Researcher: This site on a cupin from Halieaceae mixes hydrophobic side chains, acidic groups and exposed backbone. A minibinder has to cover the greasy parts while satisfying the polar groups it takes out of water.

The target sequence is MRAFASSFDTNDIEWHHIKGEPGDAYNLDYEYSLLGYDLGAGKLDMMMRFRPGGGYCEPHSHIAATSIMILQGEQHLEEQLPDGGVKKIVRKAGEYALTGRDALPHLETGGPDGAVILLSLQTDTGILFEAFDPTFNKLFDFSIEDMVERWEGR

The starting binder is RFIDESPNYKPGPEYEKFLLMLELQAILQENFTIEELKKFKEKFSKADLSEKNKKFALEVIDEKIKELS

Here is the predicted structure of the unmutated complex.
């Protein structure tokens, strides 16, 4: 009997596909689905999907308290260390993590079979994460309202 | 705490499918009675899921019933 995460076909879920352009400095290519939110409480629940052979989400760091559960496949992270090094992290289906404002900026993608990830975010400032360029210069903050508008305008 | 489940929470259209995914995971991991499993089977047979996922869910539930029989 196979685990839920490996056998459920997530194409039943509506995804918003975020894809960059050929020739960009990194391969932006991921999907997300907004599960629900409460703007007044600063709460947002979502899923992310990285397809096999797919790309990355925006280089980012977390600001909101973010509960993460790997539902399918593997989450692969490359955290940018203050000394200029890189820490590689792999989280497999069934693993849980909690991250927040102290998290380092990172690149994020899926393993060889992709990934489906549940994120439950709680913000006390309205900001969910900070986005960076490929050399890790800050570009902008991304708010809970921005996420809802992005989803609703998909 | 006087708010009971975040009454201002706005579930999206995919929330029910997500809950069905979690429920199927619970069926795999936890001990349910045959009567409870039969109720789950009825629920999944009527769910707004693809035929592929319904078939998968019903197979999972049938395997569990067989293990308990």
């Amino acid at each position: 009997m196979r685990a839920f995460a490996s056998s459920f076909d997530t194409n039943d879920i509506e995804w918003h596909h975020i894809k960059g352009e050929p020739g960009d400095a990194y391969n932006l290519d991921y999907e997300y689905s907004l599960l629900g939110y409460d703007l007044g409480a600063g709460k947002l629940d979502m899923m992310m999907r990285f397809r096999p052979g797919g790309g990355y989400c925006e280089p980012h760091s977390h600001i909101a308290a973010t509960s993460i559960m790997i539902l399918q496949g593997e989450q692969h992270l490359e955290e940018q260390l203050p000394d200029g090094g890189v820490k590689k992290i792999v989280r497999k289906a069934g693993e849980y993590a909690l991250t927040g404002r102290d998290a380092l900026p990172h690149l994020e993608t899926g393993g060889p079979d992709g990934a489906v990830i549940l994120l439950s975010l709680q913000t006390d400032t309205g900001i969910l994460f900070e986005a960076f360029d490929p050399t890790f210069n800050k570009l902008f903050d991304f708010s809970i309202e921005d996420m809802v508008e992005r989803w609703e305008g998909r | 705490r006087f708010i009971d489940e975040s009454p201002n929470y706005k579930p999206g259209p995919e929330y029910e499918k997500f809950l069905l995914m979690l429920e199927l995971q619970a069926i795999l991991q936890e001990n349910f009675t045959i009567e409870e499993l039969k109720k789950f089977k009825e629920k999944f047979s009527k769910a707004d899921l693809s035929e592929k996922n319904k078939k998968f869910a019903l197979e999972v539930i049938d395997e569990k019933i067989k293990e308990l029989s």

Modeller: Every structure and binding effect here is a computed judgement, with nothing measured. Initially, the binder's opening loop runs along target L35 to D38, its first helix covers target F4, F8, I13 and M47, and its third helix meets target S7 to D9.

Researcher: Does K17F/Q25I/F56M/K64R in the binder damage the interface?

Modeller: No, it is predicted to benefit binding, and becomes the current lead. Binder F17 trades a hydrogen bond to target D12's backbone for contact with F8 and T10. Binder I25 loses a hydrogen bond to target F4 but still lies against it, M56 stays on target S7, and R64 approaches the like-charged target R2. Extra nonpolar contact may help, but the pose shifts and no mutation is isolated.

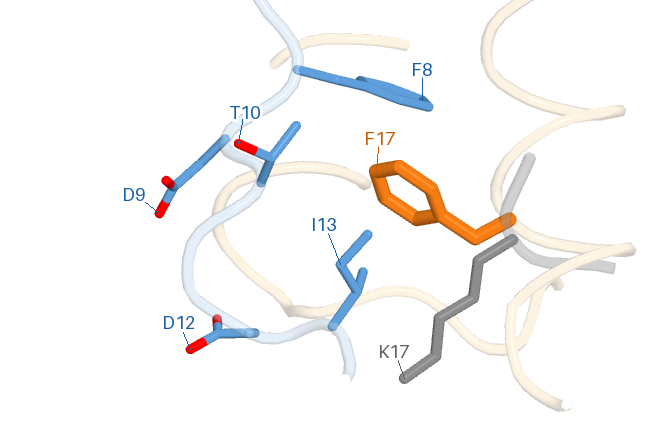
K17F near target F8, T10, D12 and I13, with the old side chain gray, the new one orange and target residues blue. Each close-up shows one of several predicted models, with close polar atoms joined by dashes; the description keeps to bonds found in a majority of the models.

Researcher: Evaluate K10L/E14N/F17L/K52N: better binder, worse binder, or equivalent?

Modeller: A worse binder, by prediction. Binder L10 keeps the backbone pairing with target Y37, N14 adds a hydrogen bond to target S33, and L17 still touches target F8 and I13. However, binder N52 loses the salt bridge to target D9, which may outweigh the new hydrogen bonds.

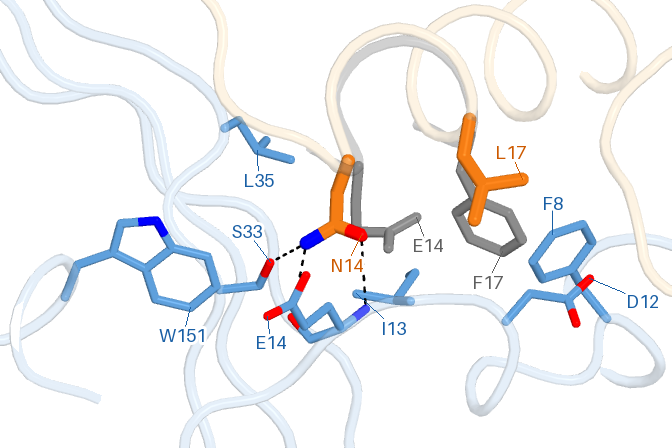
E14N and F17L beside target F8, I13, E14 and S33.

Researcher: Is M21K/N31D/L49K/E67L better, worse, or the same as the current lead?

Modeller: Far worse in the prediction, with no reliable placement. In the lead, binder M21 nestles among target S6, F8, L71 and Q72, binder L49 also touches target F8, and binder N31 and E67 lie by target R2. Putting charges at those hydrophobic contacts is a plausible cause.

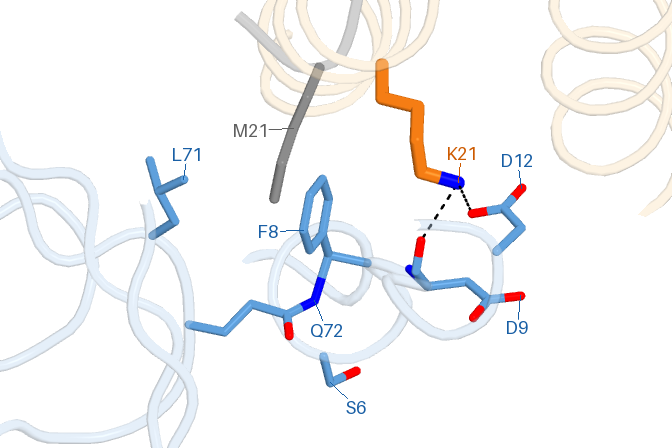
M21K among target S6, F8, L71 and Q72.

Researcher: What's the verdict on M21N alone?

Modeller: Strongly unfavourable, with much weaker predicted binding. The asparagine reaches only target F8, letting go of S6, L71 and Q72, and the binder shifts. A short polar side chain seems unable to fill the space that methionine occupies.

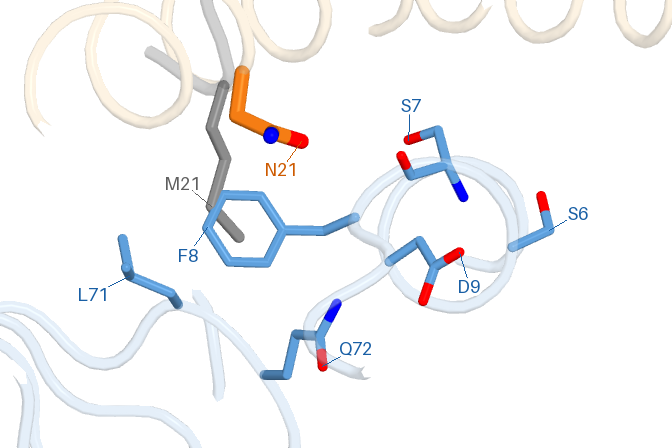
M21N with target S6, F8, L71 and Q72.

Researcher: Does K10G/M21F/A57W harm the interface?

Modeller: Yes, binding is expected to suffer badly, and no dependable pose emerges. Binder M21 and A57 both touch target F8 in the lead, so rigid aromatic rings may crowd it. Glycine could also loosen the binder loop that pairs with target Y37.

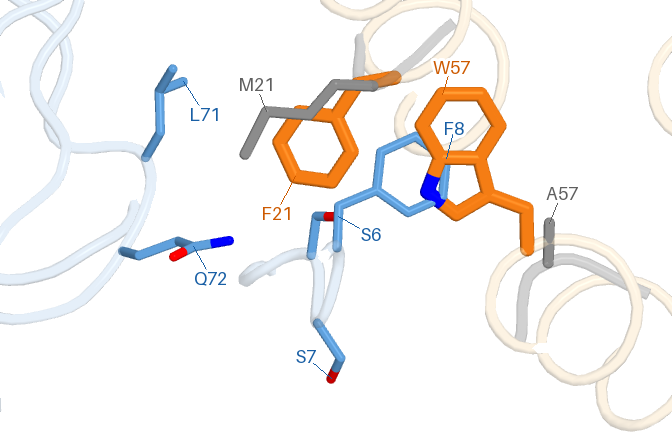
M21F and A57W laid onto the earlier pose, near target S7, F8 and L71.

Researcher: How does F2R/Y9F/S50E rate?

Modeller: As a much worse binder, computationally. Binder position 2 abandons target L118 and S120, while F9 lacks the hydroxyl that bonds to target D45. Binder position 50, previously grazing target D12, finds no lasting partner. The pose moves, and binder S6 loses its hydrogen bond to target D38. Weakened anchoring of the opening loop may explain this.

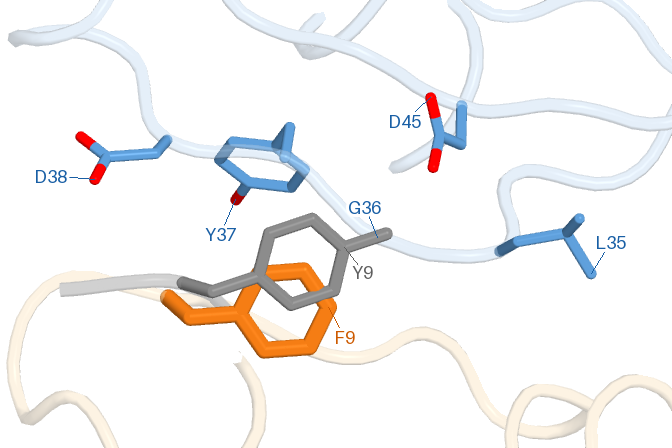
Y9F beside target G36, Y37 and D45.

Researcher: Is G12S/F17K/F18V better, worse, or the same?

Modeller: Better, as modelled, so this candidate becomes the current lead. Binder S12 retains its backbone pairing with target L35 and adds hydrogen bonds to the backbone of L34 and L35. The restored binder K17 bonds to target D12's backbone again. The smaller binder V18 keeps target L35 and M47 and exchanges L71 and L118 for I13, while binder L22 picks up target L71. The credit cannot be divided among these mutations.

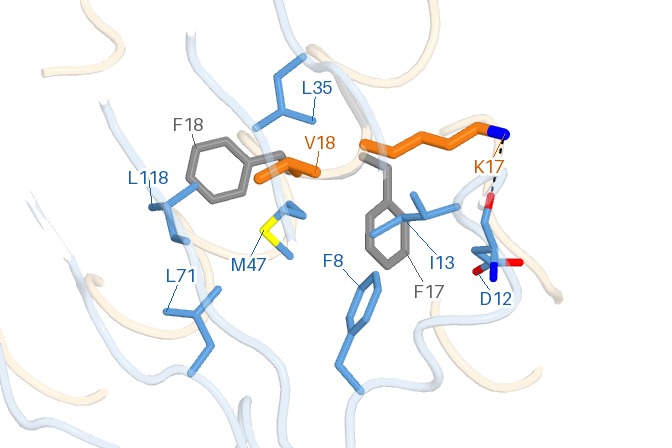
F18V and F17K with target D12, I13, L35, M47 and L71.

Researcher: What's the verdict on E14S?

Modeller: Favourable: predicted binding improves, and the mutation joins the current lead. Binder E14 sits close to the target's own E14. Serine keeps the hydrogen bond to that residue's backbone and the contact with target I13, so the gain probably comes from removing charge repulsion.

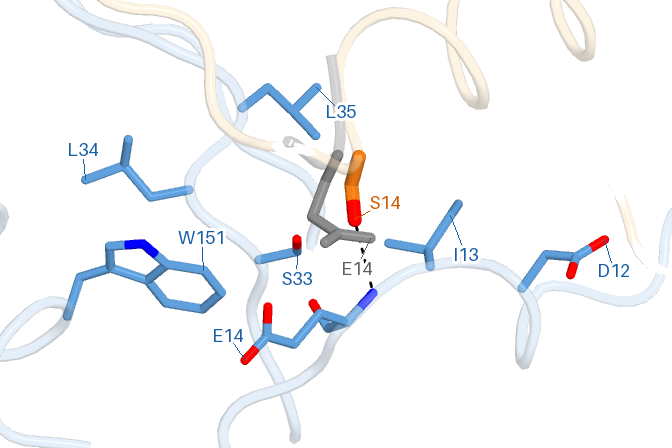
E14S next to target I13, E14 and S33.

Researcher: Would F2N/L24N/I25K/R64Q damage the interface?

Modeller: Yes, predicted binding suffers greatly. Binder position 2 leaves target L118, and position 25 gives up target F4 and L71 for A5. Binder N24 now touches target F4, and Q64 removes a like charge near target R2, but these apparently cannot repay the lost hydrophobic contact.

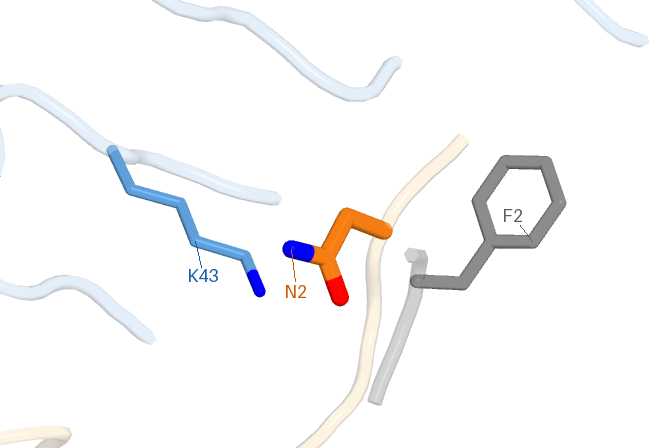
F2N near target K43, with the old binder laid onto the new pose.

Researcher: Evaluate S6K/Y9S/S14F against the current lead.

Modeller: A much worse binder in the prediction, without a credible docking position. The mutations remove the binder hydroxyls that bond to target D38 and D45, and put a large ring where serine sits against target I13. Any of these could contribute.

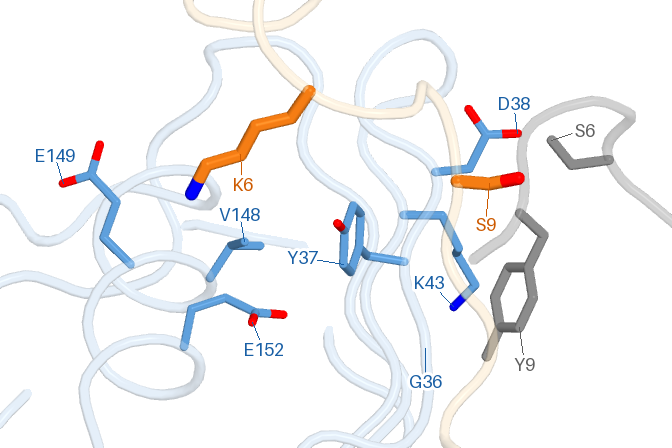
Y9S and S6K with target G36, Y37, D38 and K43.

Researcher: Does N8R/L24K/Q29L come out better, worse, or the same?

Modeller: Far worse, by calculation. Binder positions 8 and 24 remain marginal contacts, and L29 adds target A3 to its contact with F4, which explains little. The cost may be indirect: binder S6 loses its bond to target D38, Y9 leaves target K43, and S14 leaves target I13, though it gains a bond to target S33.

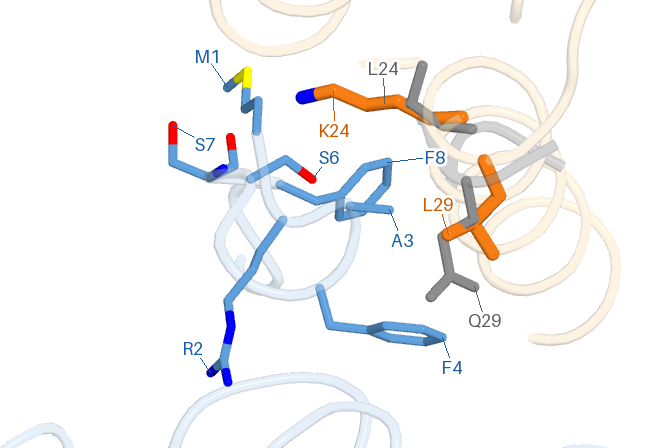
L24K and Q29L along target A3, F4, S6 and F8.

Researcher: And the verdict on D4Q/Y9K/Q29Y?

Modeller: Very unfavourable for predicted binding, and the placement is uncertain. In the lead, binder D4 has no stable partner and Q29 rests on target F4. Y9K is a reasonable suspect, since it replaces a ring lying over target G36, Y37 and K43 with a flexible, charged chain.

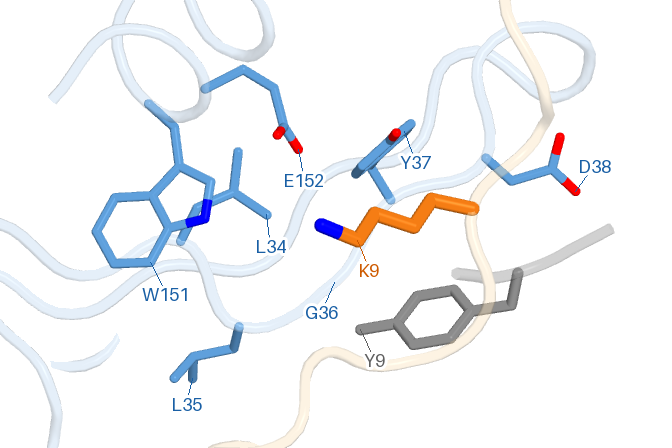
Y9K laid onto the earlier pose, by target G36, Y37 and D38.

Researcher: Does Y9M/I25R/L49F hurt binding?

Modeller: Yes, it is expected to. Binder M9 still covers target G36 and Y37 but loses K43 and the bond to D45. Binder R25 leaves target F4 and L71, a surface that probably suits charge poorly. Binder F49 keeps target F8 and adds D12, and the binder's amino end gains contacts, apparently without compensating.

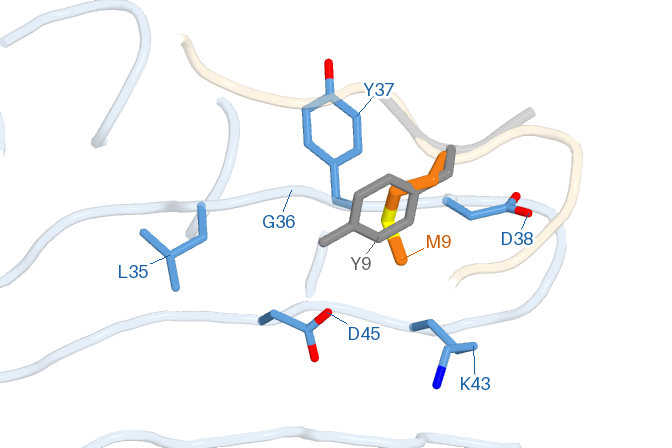
Y9M against target G36, Y37, K43 and D45.

Researcher: Evaluate K17E: better, worse, or equivalent?

Modeller: A far worse binder as computed, with no trustworthy pose. Binder K17 lies against target D12 and donates a hydrogen bond to its backbone. An earlier lead manages with phenylalanine here, so placing an acid beside that aspartate is a likelier problem than losing the bond.

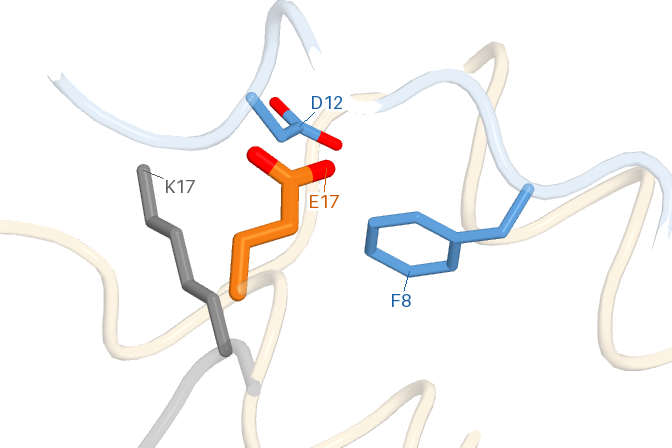
K17E laid onto the earlier pose, beside target F8 and D12.

Researcher: How does F2E/L24N/L28K compare with the current lead?

Modeller: It is predicted to be far worse. Binder E2 loses target L118, and N24 remains peripheral. Binder K28 exchanges packing against target S6 for hydrogen bonds to the backbone of A3 and A5. The binder's own S6 also releases target D38, so disruption of the opening loop may dominate.

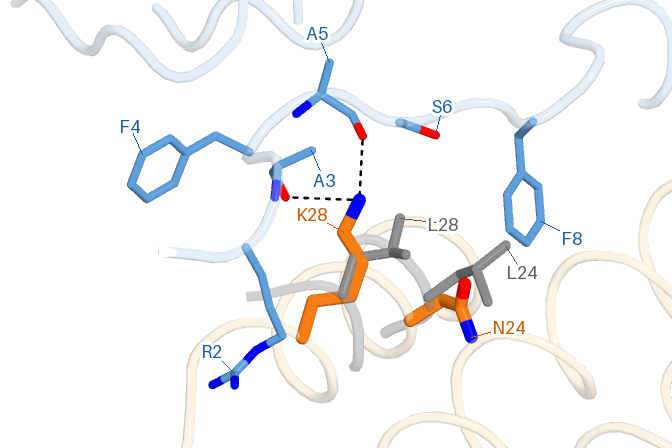
L28K and L24N near target R2, A3, A5, S6 and F8.

Researcher: What's the verdict on N8Y?

Modeller: Unfavourable, with far weaker modelled binding. Binder N8 only brushes target Y37 and D38, whereas tyrosine presses against D38 and K43. That seems to displace its neighbours: binder S6 loses its bond to target D38, Y9 loses target K43, and K10 loses its backbone pairing with target Y37.

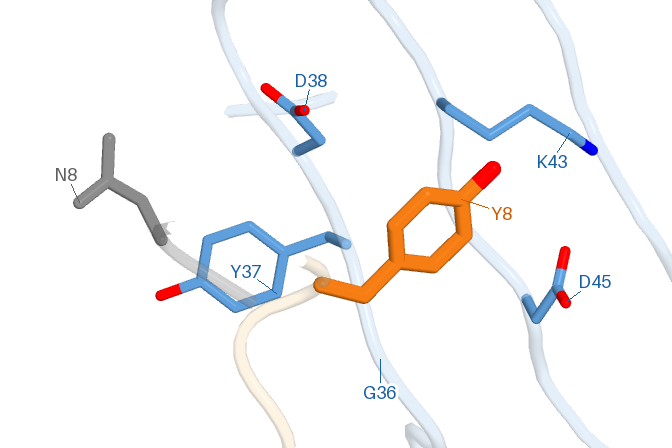
N8Y near target Y37, D38 and K43, with the old binder laid onto the new pose.

Researcher: Does S6H damage the interface?

Modeller: Yes, predicted binding suffers. Serine fits against target D38 and hydrogen-bonds to it, while histidine makes no persistent contact, and binder Y9 slips off target K43. The ring probably cannot reproduce the small hydroxyl's geometry.

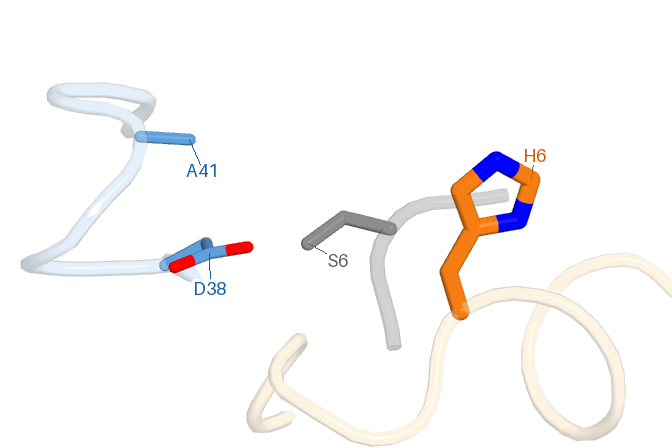
S6H beside target D38 and A41.

Researcher: How does N8R rate by itself?

Modeller: As a worse binder, in the prediction. Arginine turns a glancing contact into a salt bridge with target D38, but binder S6 loses its bond to that same residue and Y9 leaves target K43. As with tyrosine, the new contact appears to compete with existing ones.

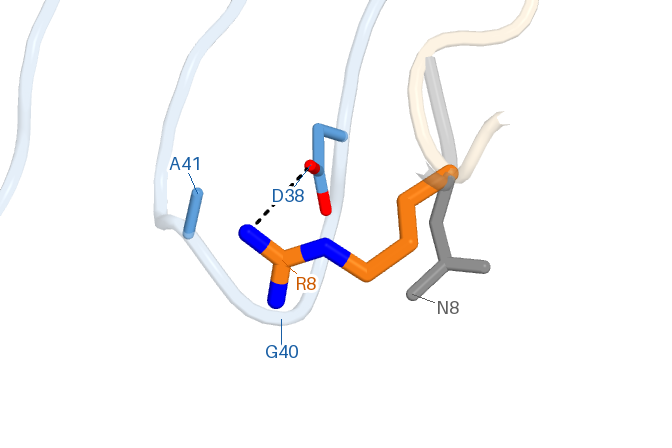
N8R with target D38, G40 and A41.

Researcher: Is F2I/N8G/V18F/M21Q better, worse, or the same?

Modeller: Far worse as predicted, with no convincing bound arrangement. Earlier leads tolerate binder F18, so suspicion falls more on M21Q, which brings a polar amide to target F8 and L71. Losing the ring on target L118 or loosening the loop with glycine may also matter.

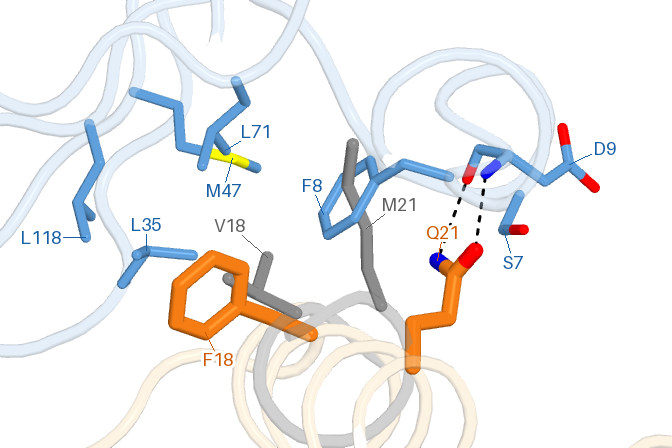
M21Q and V18F among target F8, L35, M47 and L71.

Researcher: Which candidate is best overall?

Modeller: The one carrying G12S/E14S/F18V/Q25I/F56M/K64R, with position 17 back to lysine. It is predicted to bind far better than the start, through a confidently modelled interface.

Its sequence is RFIDESPNYKPSPSYEKVLLMLELIAILQENFTIEELKKFKEKFSKADLSEKNKKMALEVIDERIKELS

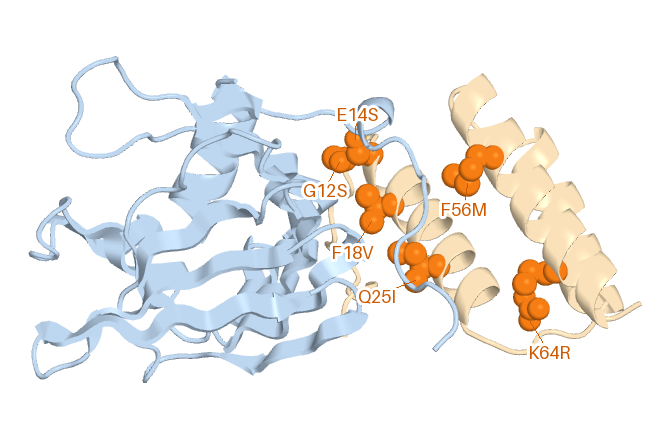
The final complex, with the target pale blue, the binder pale orange and side chains that differ from the start as orange spheres.

Researcher: So what does this target want from a binder?

Modeller: The predictions favour a closely fitted opening loop: a small hydroxyl at binder position 6 for target D38, tyrosine at 9 for target D45, and backbone pairing from binder K10 and S12 to target Y37 and L35.

They also favour nonpolar side chains at binder 2, 18 and 25, over target L118, L35 and F4 respectively, although that evidence comes from combined mutations. At binder 21, flexible methionine spans target F8 and L71, and every candidate replacing it fares far worse. Facing the target's acids, the preferred binder has small, neutral S14 by target E14, K17 by target D12 and K52 by target D9.

The things to avoid, on these predictions, are acids at binder 14 or 17, polar groups or rigid bulk at 21, charges at 2 or 25, and large side chains at 6 or 8 that disturb the loop's hydrogen bonds.